# Nanobody design against a Bacillales ATP-binding cassette domain-containing protein

Target sequence: HKTIEDNVAFGLKMQKVGKKKRLNAARSMLDHVGLSGFGRRFPEELSGGQQQRVALARALVANPRVLLMDEPFSALDKKKKKQR

Starting nanobody (both chains numbered sequentially): EVQLVESGGGLVEAGGSLRLSCVASGLVSDLIVMAWFRQVPGQEREFVSHILVVIELTYYADSVKGRFTISRDNAKNAMYLQMNELKPDDTAVYYCAALTLERLLRGGGNSGFFWGQGTQVTVSS

Structure prediction before any mutation:
């Protein structure tokens, strides 16, 4: 089992960002999505709404370039590239 | 909700520099990402650079890396793009874009960017 901050930072780990930097980034993103202080908890300790916010934090940290590239005109296209 | 106003475009000779500004207003406390895109008429908008507001993580398209620098002034809710060593191929309309947390939570899977009006950058050879 991984803590929430480890889960949020996973994409940065795969990009070879150092542990201190990636955990600091994960904690900052968790603060922004309204889960300040939740980084050391485990997923099973969260409500469904809190888990949704963790998933959002993880997506934003792991792949921000996908959110910005070419997407401005695909607001009419409901298909998203999964697995990125 | 969020309004973006760009400035700083203009005409410059190749090798010169320009600094673009984007000021955000409205519900700005919810900003997650601010970005620059550019567009040549008849072509799709091209990603240039972005900054994650919360953790100030930056990224650049390969074509501008080393020449362009994105930065942010939190007090003014402003973002800047310093463009050095400009080339004729950098000629385009430059757009500021932003994404809020509220938009992501409501939108499900599709991101909804707020866009500025664009500012023209022309680099003469």
């Amino acid at each position: 089992h991984k803590t929430i901050e480890d889960n949020v930072a996973f994409g940065l780990k795969m990009q070879k960002v150092g542990k201190k930097k990636r955990l600091n980034a994960a904690r900052s993103m968790l603060d922004h999505v309204g889960l300040s202080g939740f980084g050391r908890r485990f997923p099973e300790e969260l409500s469904g709404g809190q888990q949704q916010r963790v998933a959002l934090a993880r997506a934003l940290v792991a792949n921000p370039r996908v959110l910005l590239m070419d997407e401005p005109f695909s607001a009419l296209d409901k298909k998203k590239k999964k697995q990125r | 909700e969020v309004q973006l106003v760009e400035s700083g475009g203009g005409l410059v000779e190749a090798g010169g520099s320009l600094r673009l500004s984007c000021v955000a207003s409205g519900l700005v406390s919810d900003l997650i990402v601010m970005a620059w895109f550019r567009q040549v008429p008849g072509q799709e908008r091209e990603f240039v650079s972005h900054i994650l507001v919360v953790i100030e993580l930056t990224y650049y398209a390969d074509s501008v890396k080393g020449r362009f620098t994105i930065s942010r002034d939190n007090a003014k809710n402003a973002m800047y793009l310093q463009m050095n060593e400009l080339k004729p191929d950098d000629t385009a309309v430059y757009y500021c874009a932003a994404l809020t947390l509220e938009r992501l939570l409501r939108g499900g899977g599709n991101s909804g960017f707020f866009w500025g009006q664009g500012t023209q950058v022309t680099v003469s050879s």

Every structure and effect described here is a computational prediction, with nothing measured by experiment.

## Leu52 to Asn, Phe113 to Asp

Engineered into the starting nanobody, these mutations tighten predicted binding, making this mutant the parent sequence. The start has no reliable binding pose, whereas Asn52 in CDR2 now hydrogen-bonds to the backbone of target Leu60. Asp113 in CDR3 makes no lasting contact. The new bond plausibly anchors the loop, though either mutation could contribute.

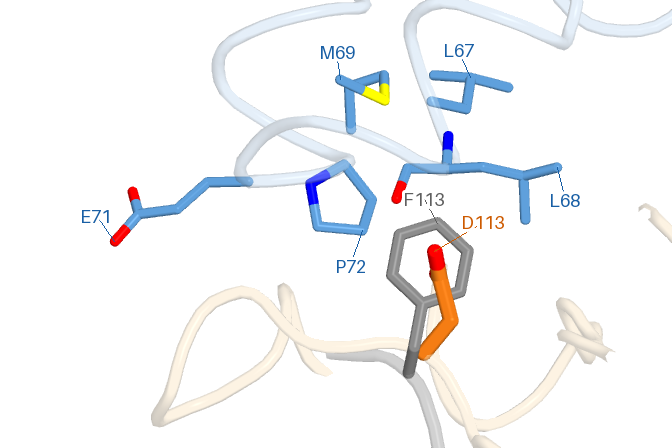
Phe113 to Asp near target Leu67, Leu68 and Pro72, with the old side chain gray, the new one orange and target residues blue. The close-ups each come from a single predicted structure, whose polar contacts are dashed; the discussion ignores those that don't recur across predictions.

## Ile32 to Leu, Asp113 to Thr

The predicted effect on binding is neutral, so the parent stays. In CDR1, leucine rests against target His32 and Leu60 just as its isomer does, and position 113 remains unengaged. Binder Ile55 gains contact with target Met29, while binder Leu104 loses target Leu60.

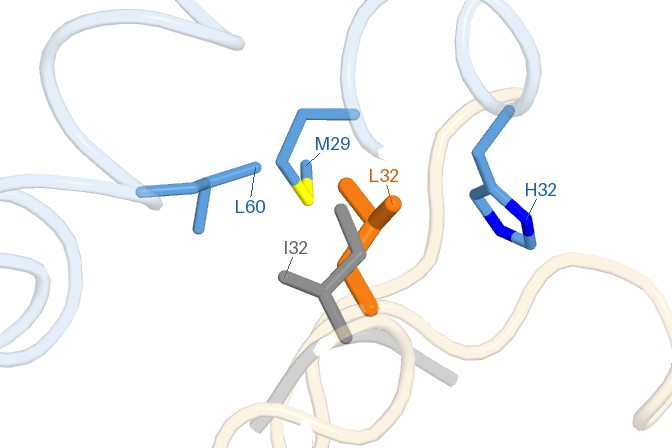
Ile32 to Leu beside target Met29, His32 and Leu60.

## Ile32 to Ser, Asn110 to Pro

The bottom line is improved predicted binding, and both mutations carry forward. Ser32 trades nonpolar packing for a hydrogen bond to target His32, a natural partner for a hydroxyl. As the nanobody shifts, its His50 bonds to the backbone of target Arg65 and its Ile55 meets target Met29. Pro110, like the asparagine, has no steady contact, but may stiffen CDR3.

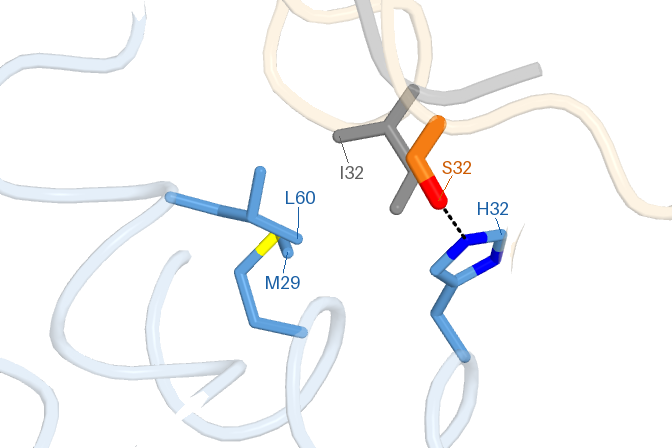
Ile32 to Ser beside target Met29, His32 and Leu60.

## Ile55 to Val, Tyr59 to Gln, Leu101 to Tyr

The predicted outcome is a large loss, with no reliable pose. In the parent, CDR2 residues Ile55 and Tyr59 lie against target Ala25/Met29 and Arg65 respectively, and CDR3's Leu101 meets target Val33. Three packing contacts are altered together, so none can be singled out.

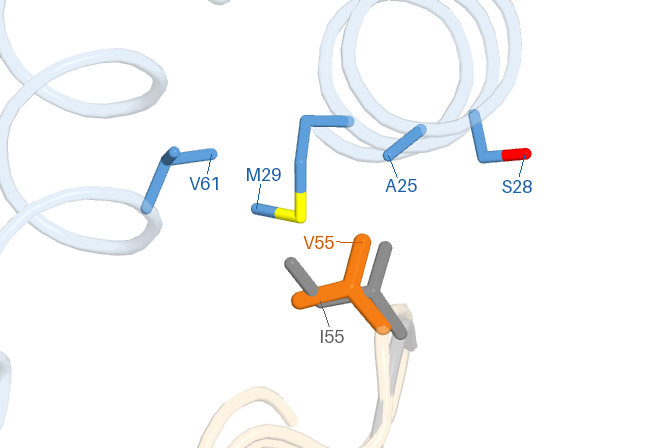
Ile55 to Val, overlaid on the parent's pose, near target Ala25, Ser28 and Met29.

## Val33 to Pro, Tyr59 to Ala, Leu105 to Phe

Binding-wise, this mutant is predicted to be severely impaired and finds no dependable pose. Binder Val33 only grazes target Leu60 and Leu68, but proline could distort CDR1. Alanine removes the ring lying on target Arg65. Phenylalanine may crowd the site where Leu105 packs against target Arg53 and Leu56 and makes a backbone hydrogen bond with target Gln52.

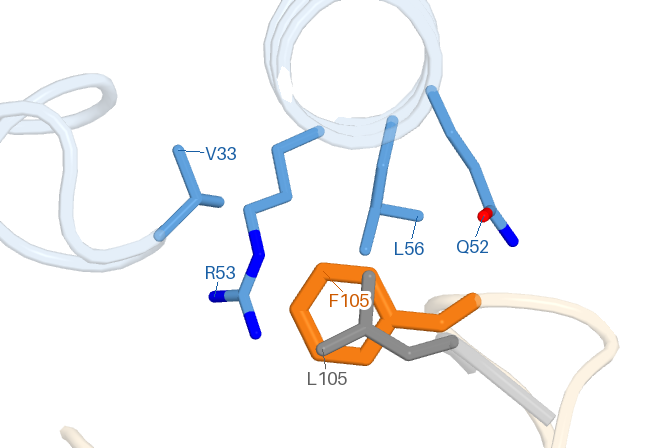
Leu105 to Phe, overlaid on the parent's pose, near target Gln52, Arg53 and Leu56.

## Tyr59 to Phe, Leu105 to Met, Gly108 to Asn

Introduced into the parent sequence, these mutations preserve predicted binding and are not retained. Flexible Met105 keeps the packing on target Arg53 and Leu56 but loses the Gln52 bond. Phe59 leaves target Arg65, and Asn108 gives up a faint contact with target Glu71. In the shifted pose, binder Ser32 reaches target Leu60 and binder Leu104 reaches target Leu67, perhaps compensating.

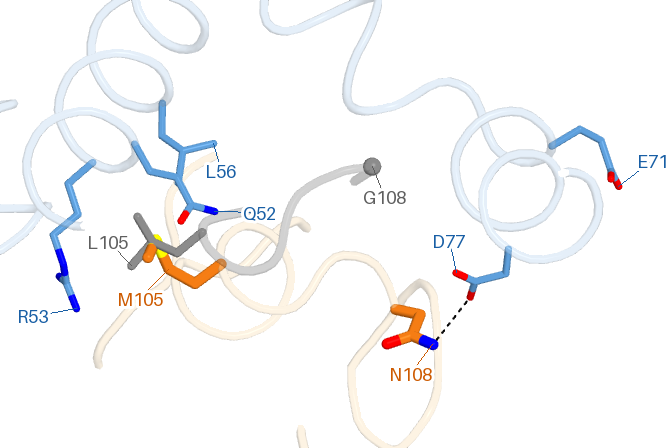
Leu105 to Met and Gly108 to Asn near target Gln52, Arg53, Leu56 and Glu71.

## Leu104 to Arg, Gly112 to Ser

The predicted effect on binding is strongly negative, leaving no credible pose. Leu104 in CDR3 covers target Leu56 and Leu60, while Gly112 has no steady partner. Forcing a charge onto those leucines is the likelier problem, although it is not tested alone.

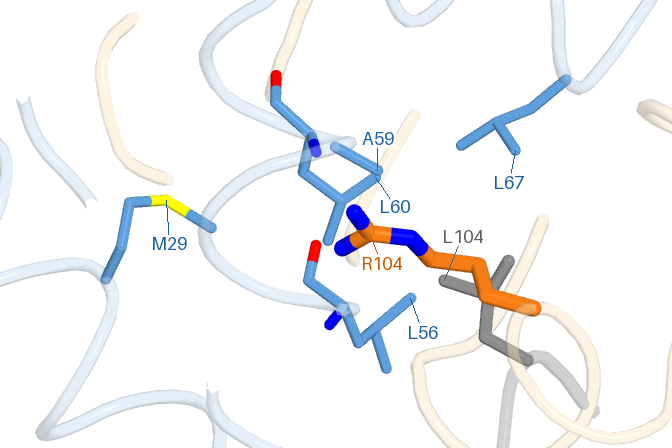
Leu104 to Arg, overlaid on the parent's pose, near target Leu56, Ala59 and Leu60.

## Tyr59 to Lys, Leu101 to Met

The bottom line is much poorer predicted binding, without a settled pose. Lysine puts a positive charge where tyrosine lies against target Arg65, inviting repulsion. Methionine stays nonpolar but may fit target Val33 less well than branched leucine.

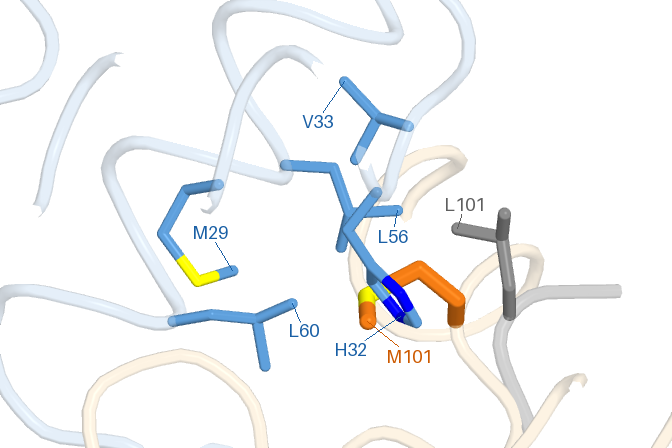
Leu101 to Met, overlaid on the parent's pose, near target His32, Val33 and Leu56.

## Leu31 to Ile, Ser32 to Gln

The outcome for predicted target engagement is a heavy loss, with no trustworthy pose. Leu31 only brushes target His32, whereas Ser32 hydrogen-bonds to it. Glutamine may be too long to reproduce that bond, but Ile and Leu both permit a pose without it, so the contacts do not fully explain the result.

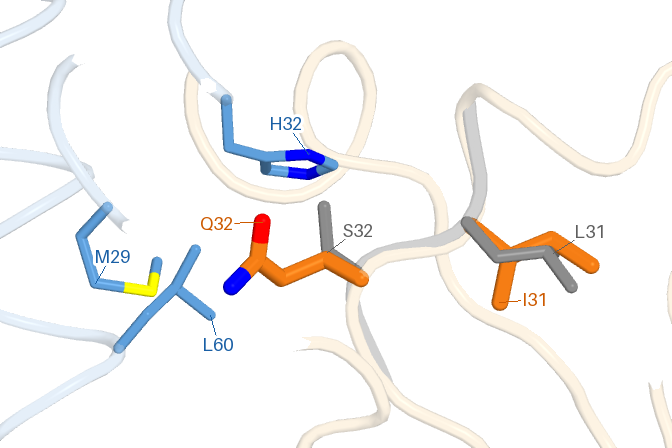
Ser32 to Gln and Leu31 to Ile, overlaid on the parent's pose, near target Met29, His32 and Leu60.

## Val54 to Ile, Leu101 to Phe

Binding-wise, the prediction is far worse, and the pose becomes uncertain. Val54 in CDR2 nestles against target Ser28, Met29 and His32, and Leu101 against target Val33. Both replacements are hydrophobic but larger, suggesting little spare room at one or both sites.

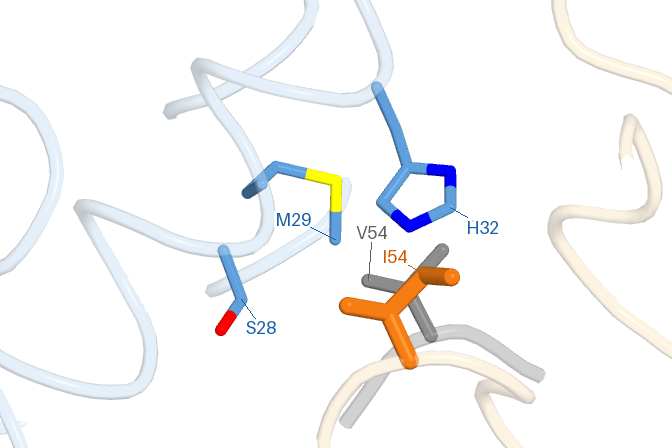
Val54 to Ile beside target Ser28, Met29 and His32.

## His50 to Tyr, Gly112 to Trp

Built into the parent sequence, this pair leaves predicted binding about the same and is set aside. Tyr50 keeps target Pro64 but loses histidine's packing on target Arg65 and Leu68, along with its backbone bond. As the pose shifts, Trp112 covers target Leu67 and Pro72 and hydrogen-bonds to the Leu67 backbone, where glycine offers nothing. Gain and loss may cancel.

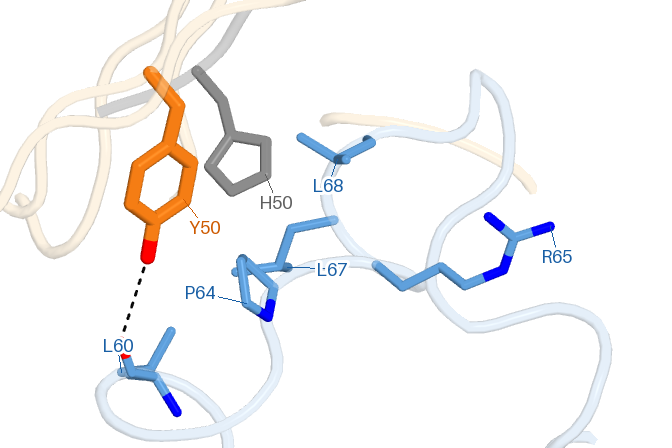
His50 to Tyr near target Pro64, Arg65 and Leu68.

## Leu105 to Tyr, Gly108 to Pro, Gly112 to Pro

The predicted effect on binding is sharply negative, with no reliable pose. Like phenylalanine earlier, a ring at 105 may fit poorly against target Arg53 and Leu56. The glycines contribute little contact, but two prolines could also keep CDR3 from adopting its bound shape.

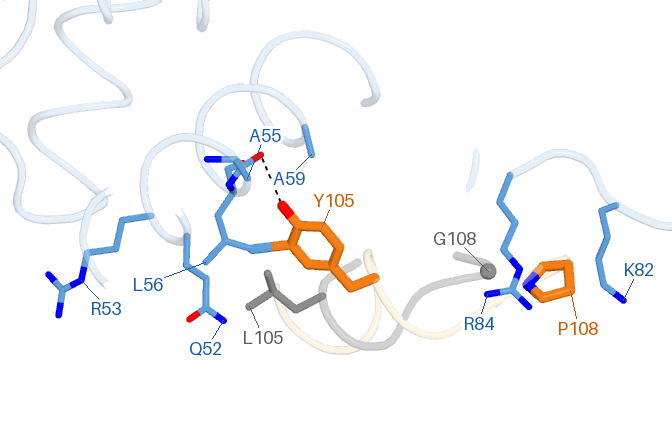
Leu105 to Tyr and Gly108 to Pro near target Gln52, Arg53 and Leu56.

## Asp30 to Tyr, Val54 to Thr

The bottom line is far weaker predicted binding and no dependable pose. Threonine matches valine's shape but brings a hydroxyl into the packing against target Ser28, Met29 and His32. Tyrosine adds bulk in CDR1, where Asp30 just skims target His32. Either could be responsible.

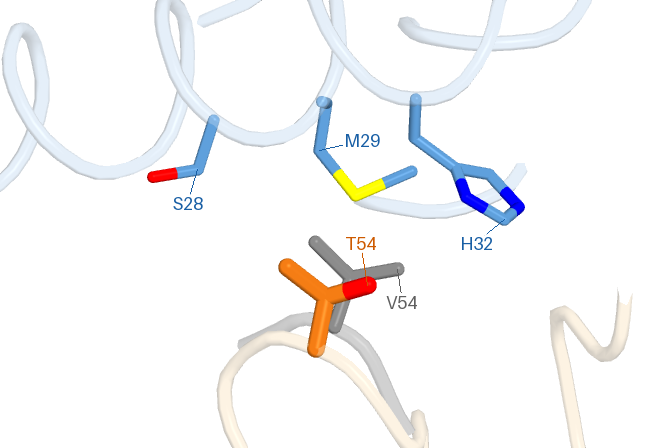
Val54 to Thr, overlaid on the parent's pose, beside target Ser28, Met29 and His32.

## Tyr59 to Pro, Leu101 to Arg

The predicted outcome is a steep loss, again without a settled pose. Proline removes the ring contacting target Arg65 and may disrupt the binder's strand, while arginine brings charge to nonpolar target Val33.

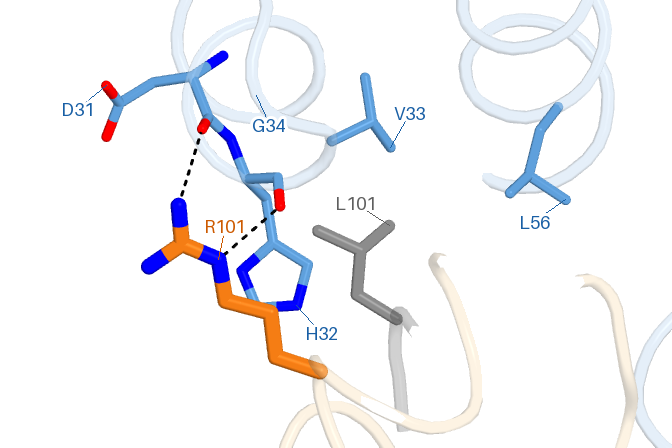
Leu101 to Arg near target His32, Val33 and Leu56.

## Glu56 to Gly, Gly109 to Arg, Gly112 to Leu

Binding-wise, this mutant is predicted to be improved, and it becomes the parent sequence. Positions 56 and 109 make no steady contact before or after, and Leu112 only lightly touches target Leu68 and Glu71. The pose shifts, bringing binder Pro110 onto target Leu67 and taking binder Trp115 off target Phe73. The benefit may come from reseating CDR3.

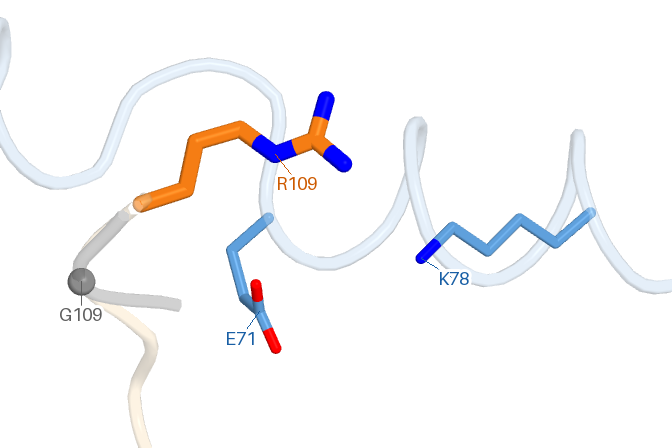
Gly109 to Arg near target Glu71 and Lys78.

## Val28 to Thr, Gly107 to Arg

Engineered into the parent sequence, these mutations tighten predicted binding and are both kept. Neither position, in CDR1 and CDR3 respectively, holds a steady contact before or after. The pose moves, with binder Leu57 losing target Val61 and binder Leu105 losing target Leu56. The contacts do not explain this gain.

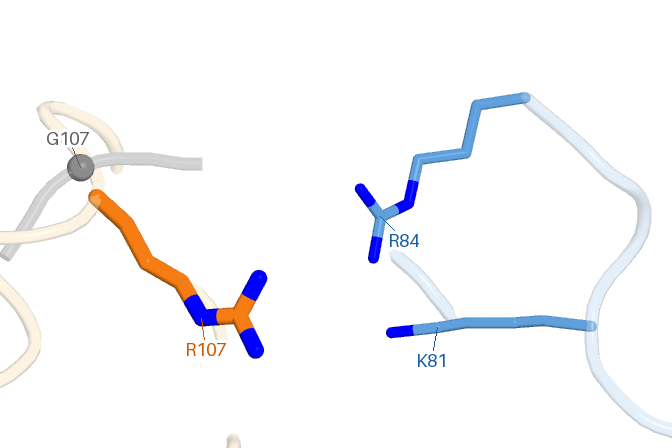
Gly107 to Arg near target Lys81 and Arg84.

## What this target wants

That last mutant is the best overall, with a confidently modelled interface and far better predicted binding than the start.

Final sequence: EVQLVESGGGLVEAGGSLRLSCVASGLTSDLSVMAWFRQVPGQEREFVSHINVVIGLTYYADSVKGRFTISRDNAKNAMYLQMNELKPDDTAVYYCAALTLERLLRRGRPSLDFWGQGTQVTVSS

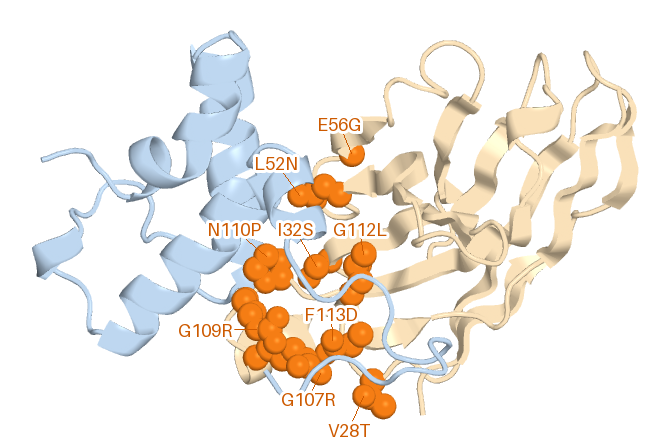
The final complex, with the target pale blue, the binder pale orange and side chains that differ from the start as orange spheres.

The predictions favor closely fitted aliphatic side chains on the target's helices. Binder Val54 and Ile55 flank target Met29, Leu101 meets target His32 and Val33, Leu104 covers target Leu56 and Leu60, and Leu105 rests on target Arg53. Binder Pro110 adds packing on target Ala59 and Leu67, and Leu57 on target Leu12.

Short polar residues appear to position this surface, with binder Ser32 bonding to target His32 and Asn52 to the target's Leu60 backbone. Rings extend it: binder His50 and Tyr59 meet target Pro64, and framework Phe37 and Phe47 meet target Leu68. Framework Arg45 and Tyr95 reach target Phe73 and Leu76 respectively.

The predictions disfavor replacing binder Val54 or Leu101, losing the aromatic ring at 59, adding charge at 104, or placing a ring at 105. Each warning is tentative, because every such mutation is accompanied by others.